Stepwise sequence changes in a minibinder against a Dyella DUF4189 protein

The target was the DUF4189 domain-containing protein from Dyella sp.

Target sequence: MALLCACLFVASRPISAEGGCPVGYAPSGVGPGGVQGCAPLPGASSPDNATQAGVWADRYGAVATDPHLGILGTSKSMESRSLAEKAALDSCKSQGGLGCKVNAWYRNGCVAMSSGDNAYAVKSGPDQNTATKASMDSCQSDGTTGCHVYYTDCSMSQRVR

Starting binder sequence: MKVRVDLERYRRGGETYYSFRITETDDNGDIIDEVYFGPYPAKERRKGALRARRYLRRRFRRR

Predicted complex (target, then binder):
Amino acid sequence: MALLCACLFVASRPISAEGGCPVGYAPSGVGPGGVQGCAPLPGASSPDNATQAGVWADRYGAVATDPHLGILGTSKSMESRSLAEKAALDSCKSQGGLGCKVNAWYRNGCVAMSSGDNAYAVKSGPDQNTATKASMDSCQSDGTTGCHVYYTDCSMSQRVR
Amino acid sequence: MKVRVDLERYRRGGETYYSFRITETDDNGDIIDEVYFGPYPAKERRKGALRARRYLRRRFRRR
């Protein structure tokens, strides 16, 4: 009975960010590919004053695969969706991919790809834990066995003044 | 929200393979979720189709 208690929760809860975004940041909408990013709150009050205001640039990433050859191409922290998709495709093709296709793009957030027995799922989120959990849940949703996180990365918005 | 199931056919080395791509999109047409089953050799195409059907059933819950 006491087992559901303290021990497991004390050791496994390194929560370092508020709801997956840093202080003064909020989820910046869900973009194509299901990505939720973090951006400075417009006009929002922060306990640390408004020093987080400034000018922020969106940063994009993408995932492309040739699933028949088992090749993954990726990109991160690109200045636009087009650049991110092209870079991911180029990465896939440079590894010998013949049928490379973009699976997802994301901005101001993280992406994860979970792979299992002859299957995969791609999801995004505001942080790596959210993206990886979502991709694992999706991979496992039909009873697929052997699901594990195959790739994860982040492209967070960047202050440019 | 829309769900698409795409059967992809691919030839390699004289062999034909089938894959099932299931894409869920939001009202803006953006992908929310993508799941891929395959590739399956032609003799196992039905195995892939049954997995895709099972995924759809569990994802959209039939009571």
């Amino acid at each position: 009975m006491a087992l559901l208690c303290a021990c497991l929760f004390v050791a496994s809860r390194p929560i370092s960010a508020e709801g997956g975004c840093p202080v003064g940041y909020a989820p910046s909408g869900v973009g194509p590919g299901g990505v939720q990013g973090c951006a400075p709150l417009p006009g929002a009050s922060s306990p640390d004053n408004a020093t987080q205001a400034g000018v922020w640039a969106d940063r994009y990433g993408a995932v492309a695969t040739d699933p028949h050859l088992g090749i993954l191409g990726t990109s991160k922290s690109m200045e636009s969706r087009s650049l991110a998709e092209k870079a991911a495709l180029d990465s896939c093709k440079s590894q010998g991919g013949l049928g490379c296709k973009v699976n997802a793009w994301y901005r101001n957030g993280c992406v994860a790809m979970s792979s299992g027995d002859n299957a995969y799922a791609v999801k995004s989120g505001p942080d790596q834990n959210t993206a990886t959990k979502a991709s694992m849940d999706s991979c496992q949703s039909d009873g697929t066995t052997g699901c594990h996180v195959y790739y994860t990365d982040c492209s967070m918005s960047q202050r440019v003044r | 929200m829309k769900v698409r199931v795409d059967l992809e056919r691919y030839r390699r080395g004289g062999e034909t393979y089938y894959s099932f791509r299931i894409t869920e999109t939001d009202d803006n047409g953006d992908i929310i979720d993508e799941v891929y089953f395959g590739p399956y050799p032609a003799k196992e195409r039905r195995k892939g189709a049954l997995r895709a059907r099972r995924y759809l059933r569990r994802r959209f819950r039939r009571r």

All structures, and the effect of every sequence change, were predicted by computation rather than measured.

Step 1 made two changes in the binder, S19->L in the second strand and R58->Y in the helix. S19 had grazed target H68, and R58 had rested against target D142. The variant ranked worse than its parent, the starting design, which was retained. It could not be placed on the target with confidence, so the contacts did not show which change was responsible.

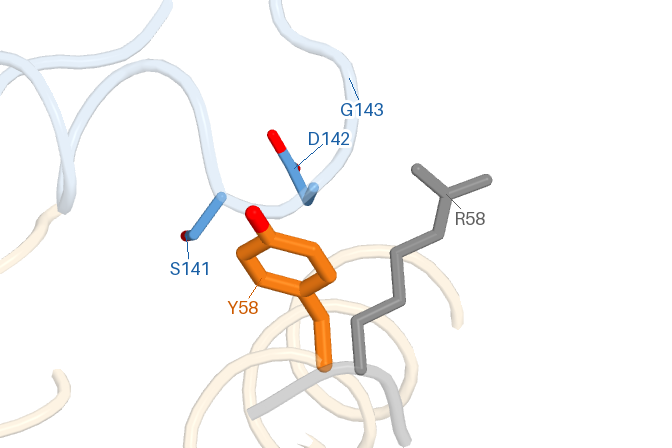
R58->Y near target S141, D142 and G143, with the old side chain in gray, the new one in orange and target residues in blue. These views use one predicted model apiece and draw its polar contacts as dashes; only those that persist from model to model count as bonds in the text.

Step 2 introduced G38->K just past the binder's third strand, where the glycine had formed a backbone hydrogen bond with target N118. The predicted effect was strongly negative, and no reliable pose emerged. Glycine fits tight spaces and adopts backbone angles that other residues disfavor, and either property may have been needed here.

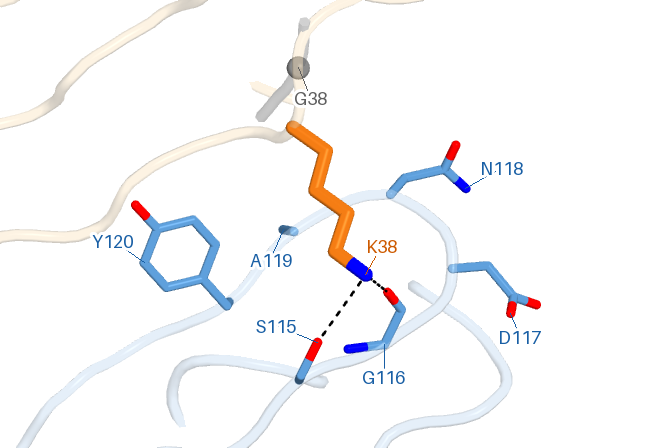
G38->K beside the target segment from S115 to Y120.

In step 3, Y55->Q replaced a helix tyrosine that had leaned on target S141. The change was predicted to be harmless but was not adopted. Q55 hydrogen-bonded to target D142, which also gained a salt bridge with binder R58. Binder R51, however, lost its own bridge to that aspartate and its bonds to the backbone of target D117 and N118, so gains and losses may have cancelled.

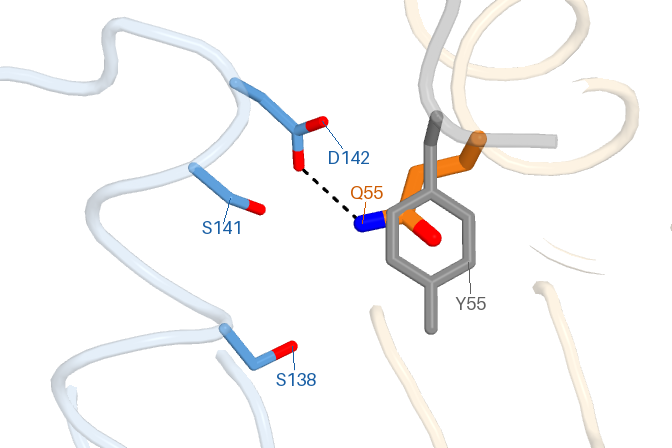
Y55->Q with target S138, S141 and D142, the old binder overlaid on the new pose.

Step 4 combined D30->F, E34->S and R58->L. Loop residue D30 had no stable contact, E34 in the third strand had hydrogen-bonded to target N103 and paired with the backbone of target V122, and R58 had touched target D142. The variant ranked about level with the parent, which stayed. F30 lay against target W105 and R107, while S34 kept the strand pairing and bonded to the backbone of target N103. L58 scarcely reached the target and binder R21 lost its bond to target Y120, possibly offsetting the new contacts.

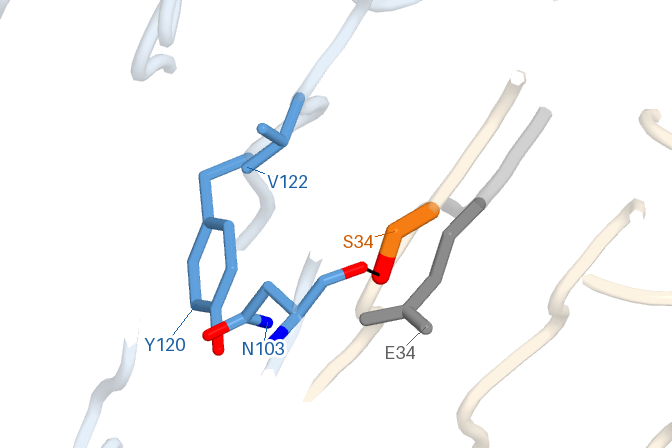
E34->S with target N103, Y120 and V122.

Step 5 made E34->H alone, at the same strand position facing target N103 and V122. This variant outperformed the parent in silico and replaced it. H34 preserved the backbone pairing, bonded to both the side chain and backbone of target N103, and packed against that residue and target V122. Binder D30 also gained a salt bridge with target R107, and the backbone of binder I31 bonded to target S124. A largely neutral ring probably suited this uncharged patch of sheet better than a carboxylate did.

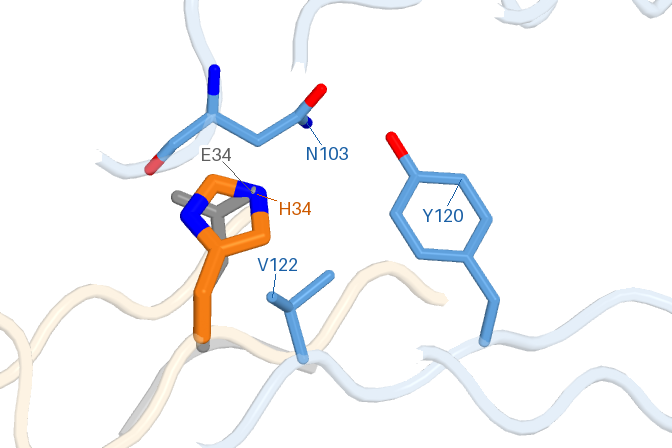
E34->H with target N103, Y120 and V122.

Step 6 brought together D30->H, I31->P and F37->Y. In the loop, D30 had contacted target W105 and R107, and I31 target A104, V122 and S124; in the third strand, F37 had covered target A119 and D142. The variant ranked far better and became the parent. H30 now hydrogen-bonded to target R81, while P31 nestled against target V102 and N103 and paired with the backbone of target W105. Binder D26 and I32 also engaged that tryptophan, and Y37 kept the phenylalanine's contacts. Proline may have stiffened the loop in a shape matching the target strand, although no change was tested separately.

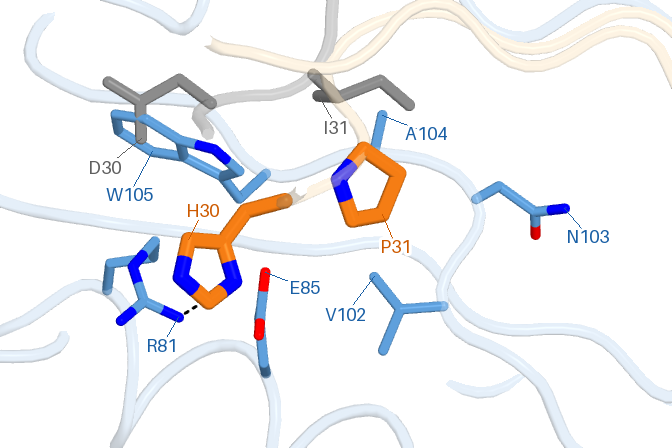
I31->P and D30->H with target R81, E85 and V102 to W105, the old binder overlaid on the new pose.

In step 7, V35->A shortened a third-strand side chain that had sat on target A121. The predicted effect was neutral, and the parent was kept. A35 only brushed target Y120, A121 and S138, which suggested that the valine's extra bulk contributed little.

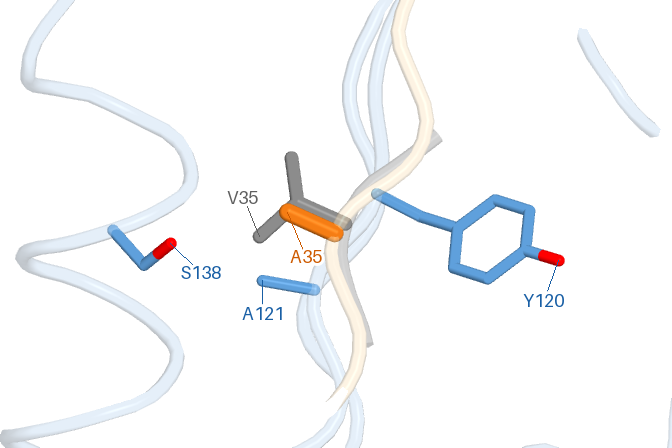
V35->A with target Y120, A121 and S138.

Step 8 tested P31->T, removing the loop proline that had met target V102, N103 and W105. The variant ranked about the same and was not carried forward. T31 touched target A104 instead. Bonds from binder D26 to target W105 and from binder H30 to target R81 disappeared, but binder G29 and H30 picked up contacts with the tryptophan. The loop apparently had another workable arrangement that did not require proline.

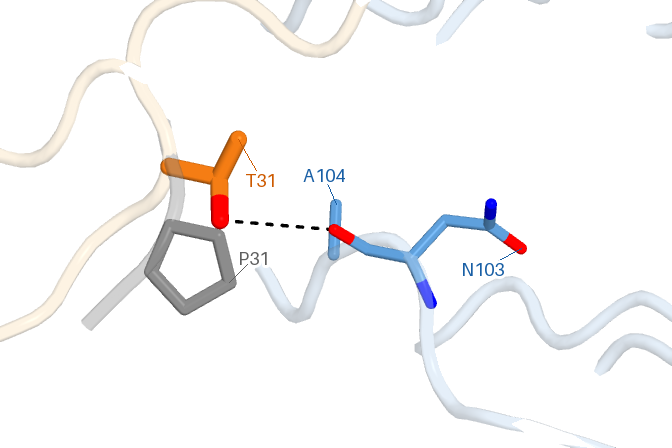
P31->T with target N103 and A104, the old binder overlaid on the new pose.

Step 9 comprised Y10->N, I32->V and P39->H. Y10 in the first strand had rested on target H68, I32 in the third strand had packed against target G33 and W105, and the backbone of loop residue P39 had bonded to target N118. Together the changes were predicted to be harmful, and they were dropped. N10 and H39 both hydrogen-bonded to target H68, but H39 lacked the proline's backbone bond and the shorter V32 no longer reached target G33. The new polar contacts seemingly did not repay those losses.

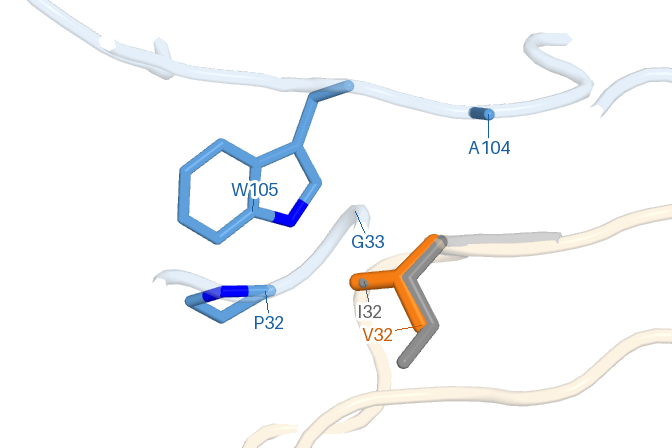
I32->V with target P32, G33, A104 and W105.

Step 10 applied Y36->F, Y37->R and R58->Q. In the third strand, Y36 had lain against target P67 and Y120, pairing with the latter's backbone, and Y37 had covered target A119 and D142. R58 had bonded to the backbone of target S141. The variant underperformed the parent in silico by a wide margin. It adopted a different pose, with R37 at target H68 and neither F36 nor Q58 in lasting contact. Altering the aromatic pair may have unseated the strand, but this step alone could not assign the cause.

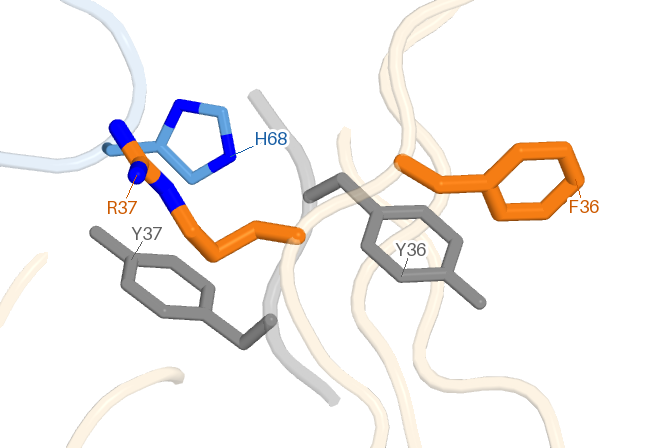
Y36->F and Y37->R with target H68, the old binder overlaid on the new pose.

In step 11, the changes were Y10->R, I32->R and Y40->Q. Y10 had touched target H68, I32 target G33 and W105, and loop residue Y40 had just reached target N118. The result ranked far worse than the parent. The binder settled in another orientation, where none of the new residues held a steady contact. Exchanging packing side chains for long, charged ones was a plausible cause.

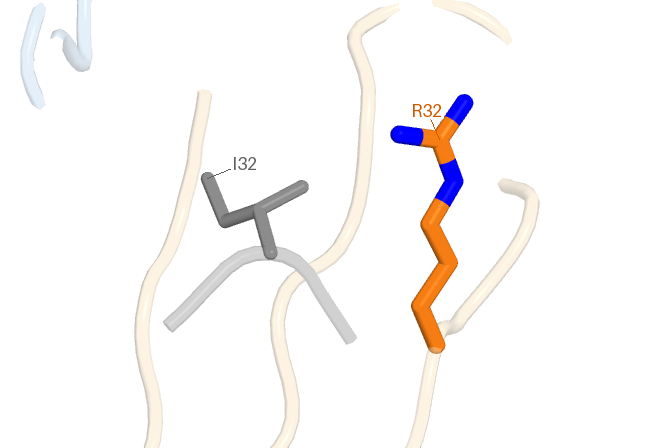
I32->R, with the old binder overlaid on the new pose and no target residue near enough to draw.

Step 12 paired R12->N with G38->Q. R12 in the first strand had bonded to the backbone of target H68, and G38 to that of target N118. The pair was predicted to be very harmful, and the binder's placement became uncertain. The resemblance to step 2 suggested that position 38 did not accommodate a long side chain, though R12->N may have contributed.

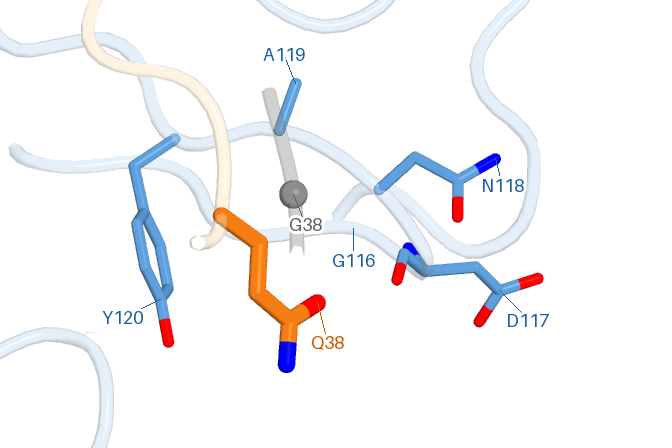
G38->Q beside the target segment from G116 to Y120.

Step 13 made I32->N alone, replacing the isoleucine that had lain against target G33 and W105. The predicted effect was negative, and the parent remained. N32 touched target A104 and bonded to the backbone of target W105, while binder D26 and H30 lost their hydrogen bonds to target W105 and R81. Hydrophobic packing at position 32 probably supported the neighboring loop in a way that a small amide could not.

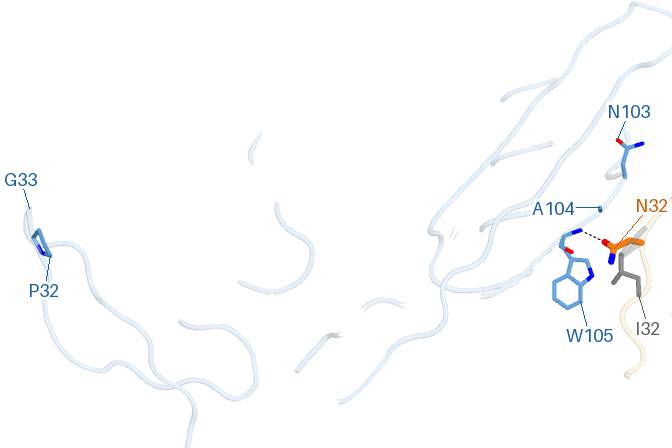
I32->N with target P32, G33, N103, A104 and W105.

Step 14 combined H30->F, P31->H and R51->N. H30 had bonded to target R81, and P31 had lined target V102, N103 and W105. From the helix, R51 had formed a salt bridge with target D142 and hydrogen bonds to target T144 and the backbone of target D117 and N118. The variant ranked far worse than the parent and gave no trustworthy pose. Asparagine, short and neutral, was unlikely to reproduce the arginine's network, but its effect could not be separated from the loop changes.

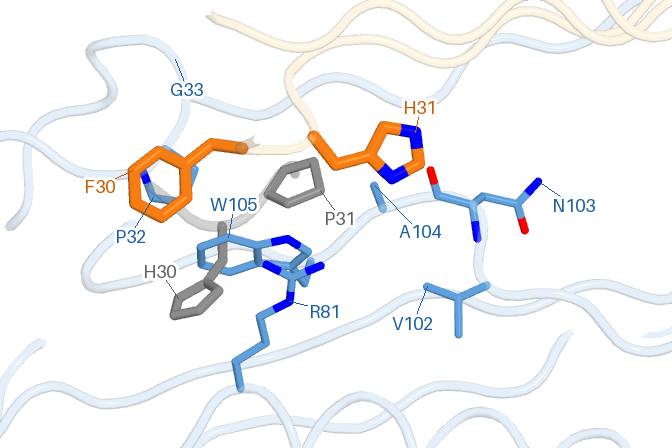
P31->H and H30->F with target P32, G33, R81 and V102 to W105.

In step 15, I32->Q and G38->E altered both ends of the third strand, where I32 had met target G33 and W105 and G38 had paired with target N118. In silico, the variant greatly underperformed the parent. The pose shifted, neither new residue kept a stable contact, and the salt bridge between binder E8 and target K101 was lost. Both positions had appeared sensitive before, so either change could have been responsible.

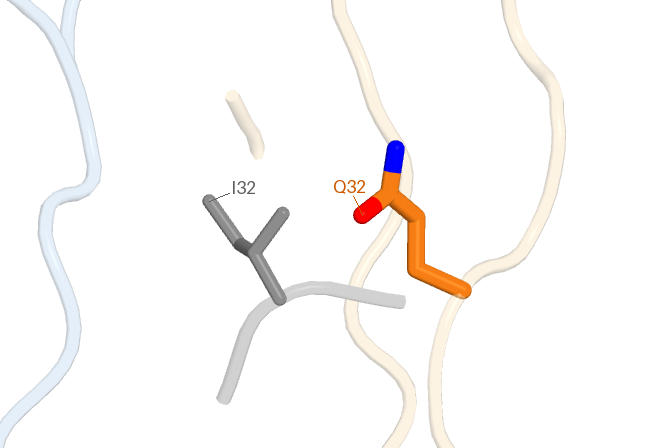
I32->Q, with the old binder overlaid on the new pose and no target residue near enough to draw.

Step 16 isolated R58->Q, at the helix arginine that had touched target S141 and bonded to its backbone. The change was predicted to be harmless, though it was not kept. Q58 made only glancing contact with target S141 and D142, so the arginine seemed dispensable. By inference, the large loss in step 10 arose mainly from Y36->F, Y37->R or both.

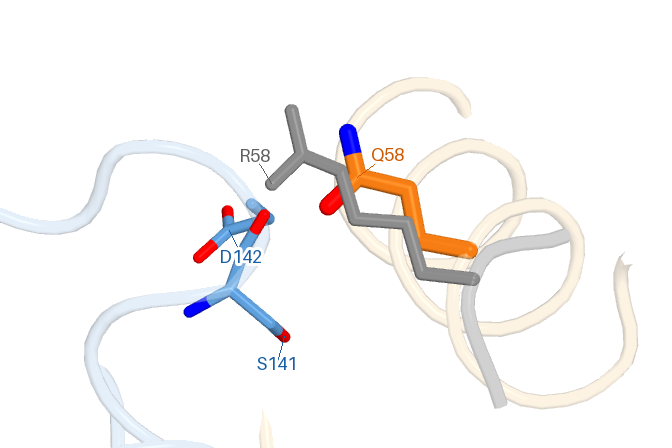
R58->Q with target S141 and D142.

Step 17 joined D33->S with R51->N. D33 in the third strand had formed a salt bridge with target K123, and R51 had linked target D117, N118, D142 and T144. The predicted effect was strongly negative, leaving the parent in place, and no dependable pose was obtained. Both variants carrying R51->N had thus fared poorly, which implicated the arginine, although losing the aspartate's charge pair could also have mattered.

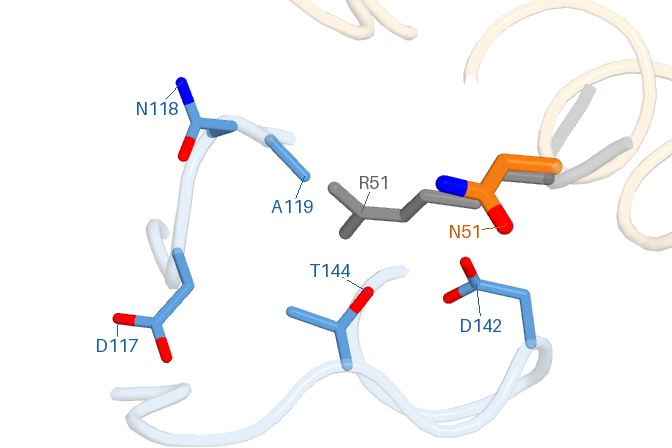
R51->N with target D117, N118, A119, D142 and T144, the variant overlaid on the earlier design's pose.

Step 18 introduced E15->R and H34->S. E15 in the second strand had no persistent target contact, whereas H34 had bonded to target N103, touched target Y120 and paired with target V122. The changes were predicted to be helpful and were carried forward. R15 likewise made no steady contact, while S34 kept the pairing and bonded to the backbone of target N103. Binder R21 and Y55 gained packing against target K101 and S141, respectively. Serine may have fitted well beside the remodelled loop, but it had brought no net gain among the changes of step 4, and an indirect effect of R15 could not be excluded.

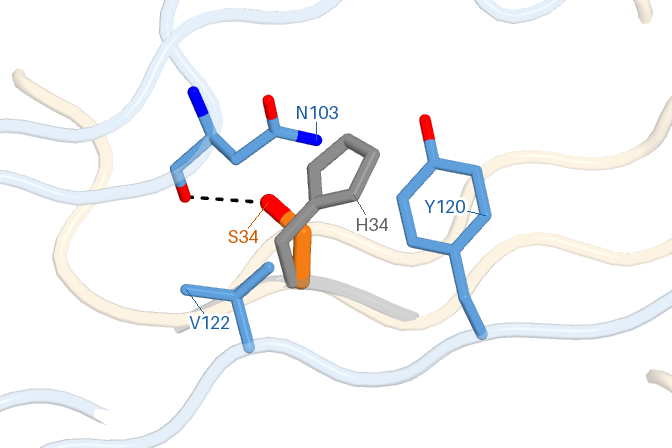
H34->S with target N103, Y120 and V122.

The design from step 18 was the best overall. It carried E15->R, D30->H, I31->P, E34->S and F37->Y relative to the start, ranked far better than the starting design, and had a confidently predicted interface.

Final binder sequence: MKVRVDLERYRRGGRTYYSFRITETDDNGHPIDSVYYGPYPAKERRKGALRARRYLRRRFRRR

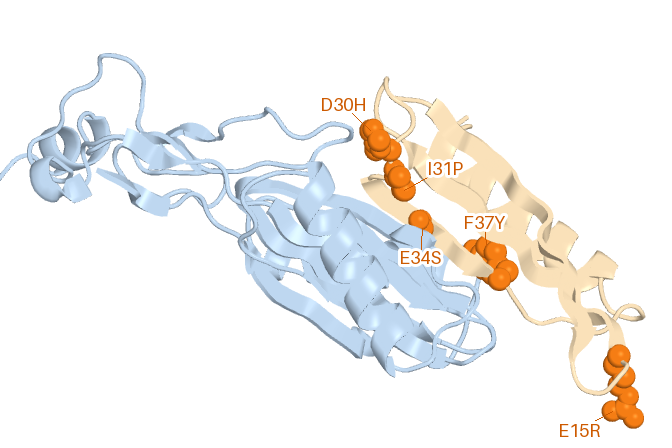
The final complex, with the target in pale blue, the binder in pale orange and side chains that differ from the start as orange spheres.

Overall, the predictions favored a binder whose residues 31 to 38 paired with the backbone of target W105, V122, Y120 and N118. Along this stretch they favored hydrophobic isoleucine at 32, a neutral hydrogen-bonding residue such as serine or histidine at 34, and glycine at 38. Evidence from combined changes also supported tyrosine at 36, an aromatic ring at 37, aspartate at 33 opposite target K123, and arginine at 51 reaching target D142 and the nearby backbone. Histidine at 30 and proline or threonine at 31 suited the loop beside target W105, while binder positions 35, 55 and 58 tolerated the smaller residues tried. The predictions disfavored long side chains at 38, polar or charged ones at 32, and combinations that shortened R51 or removed the ring at 37.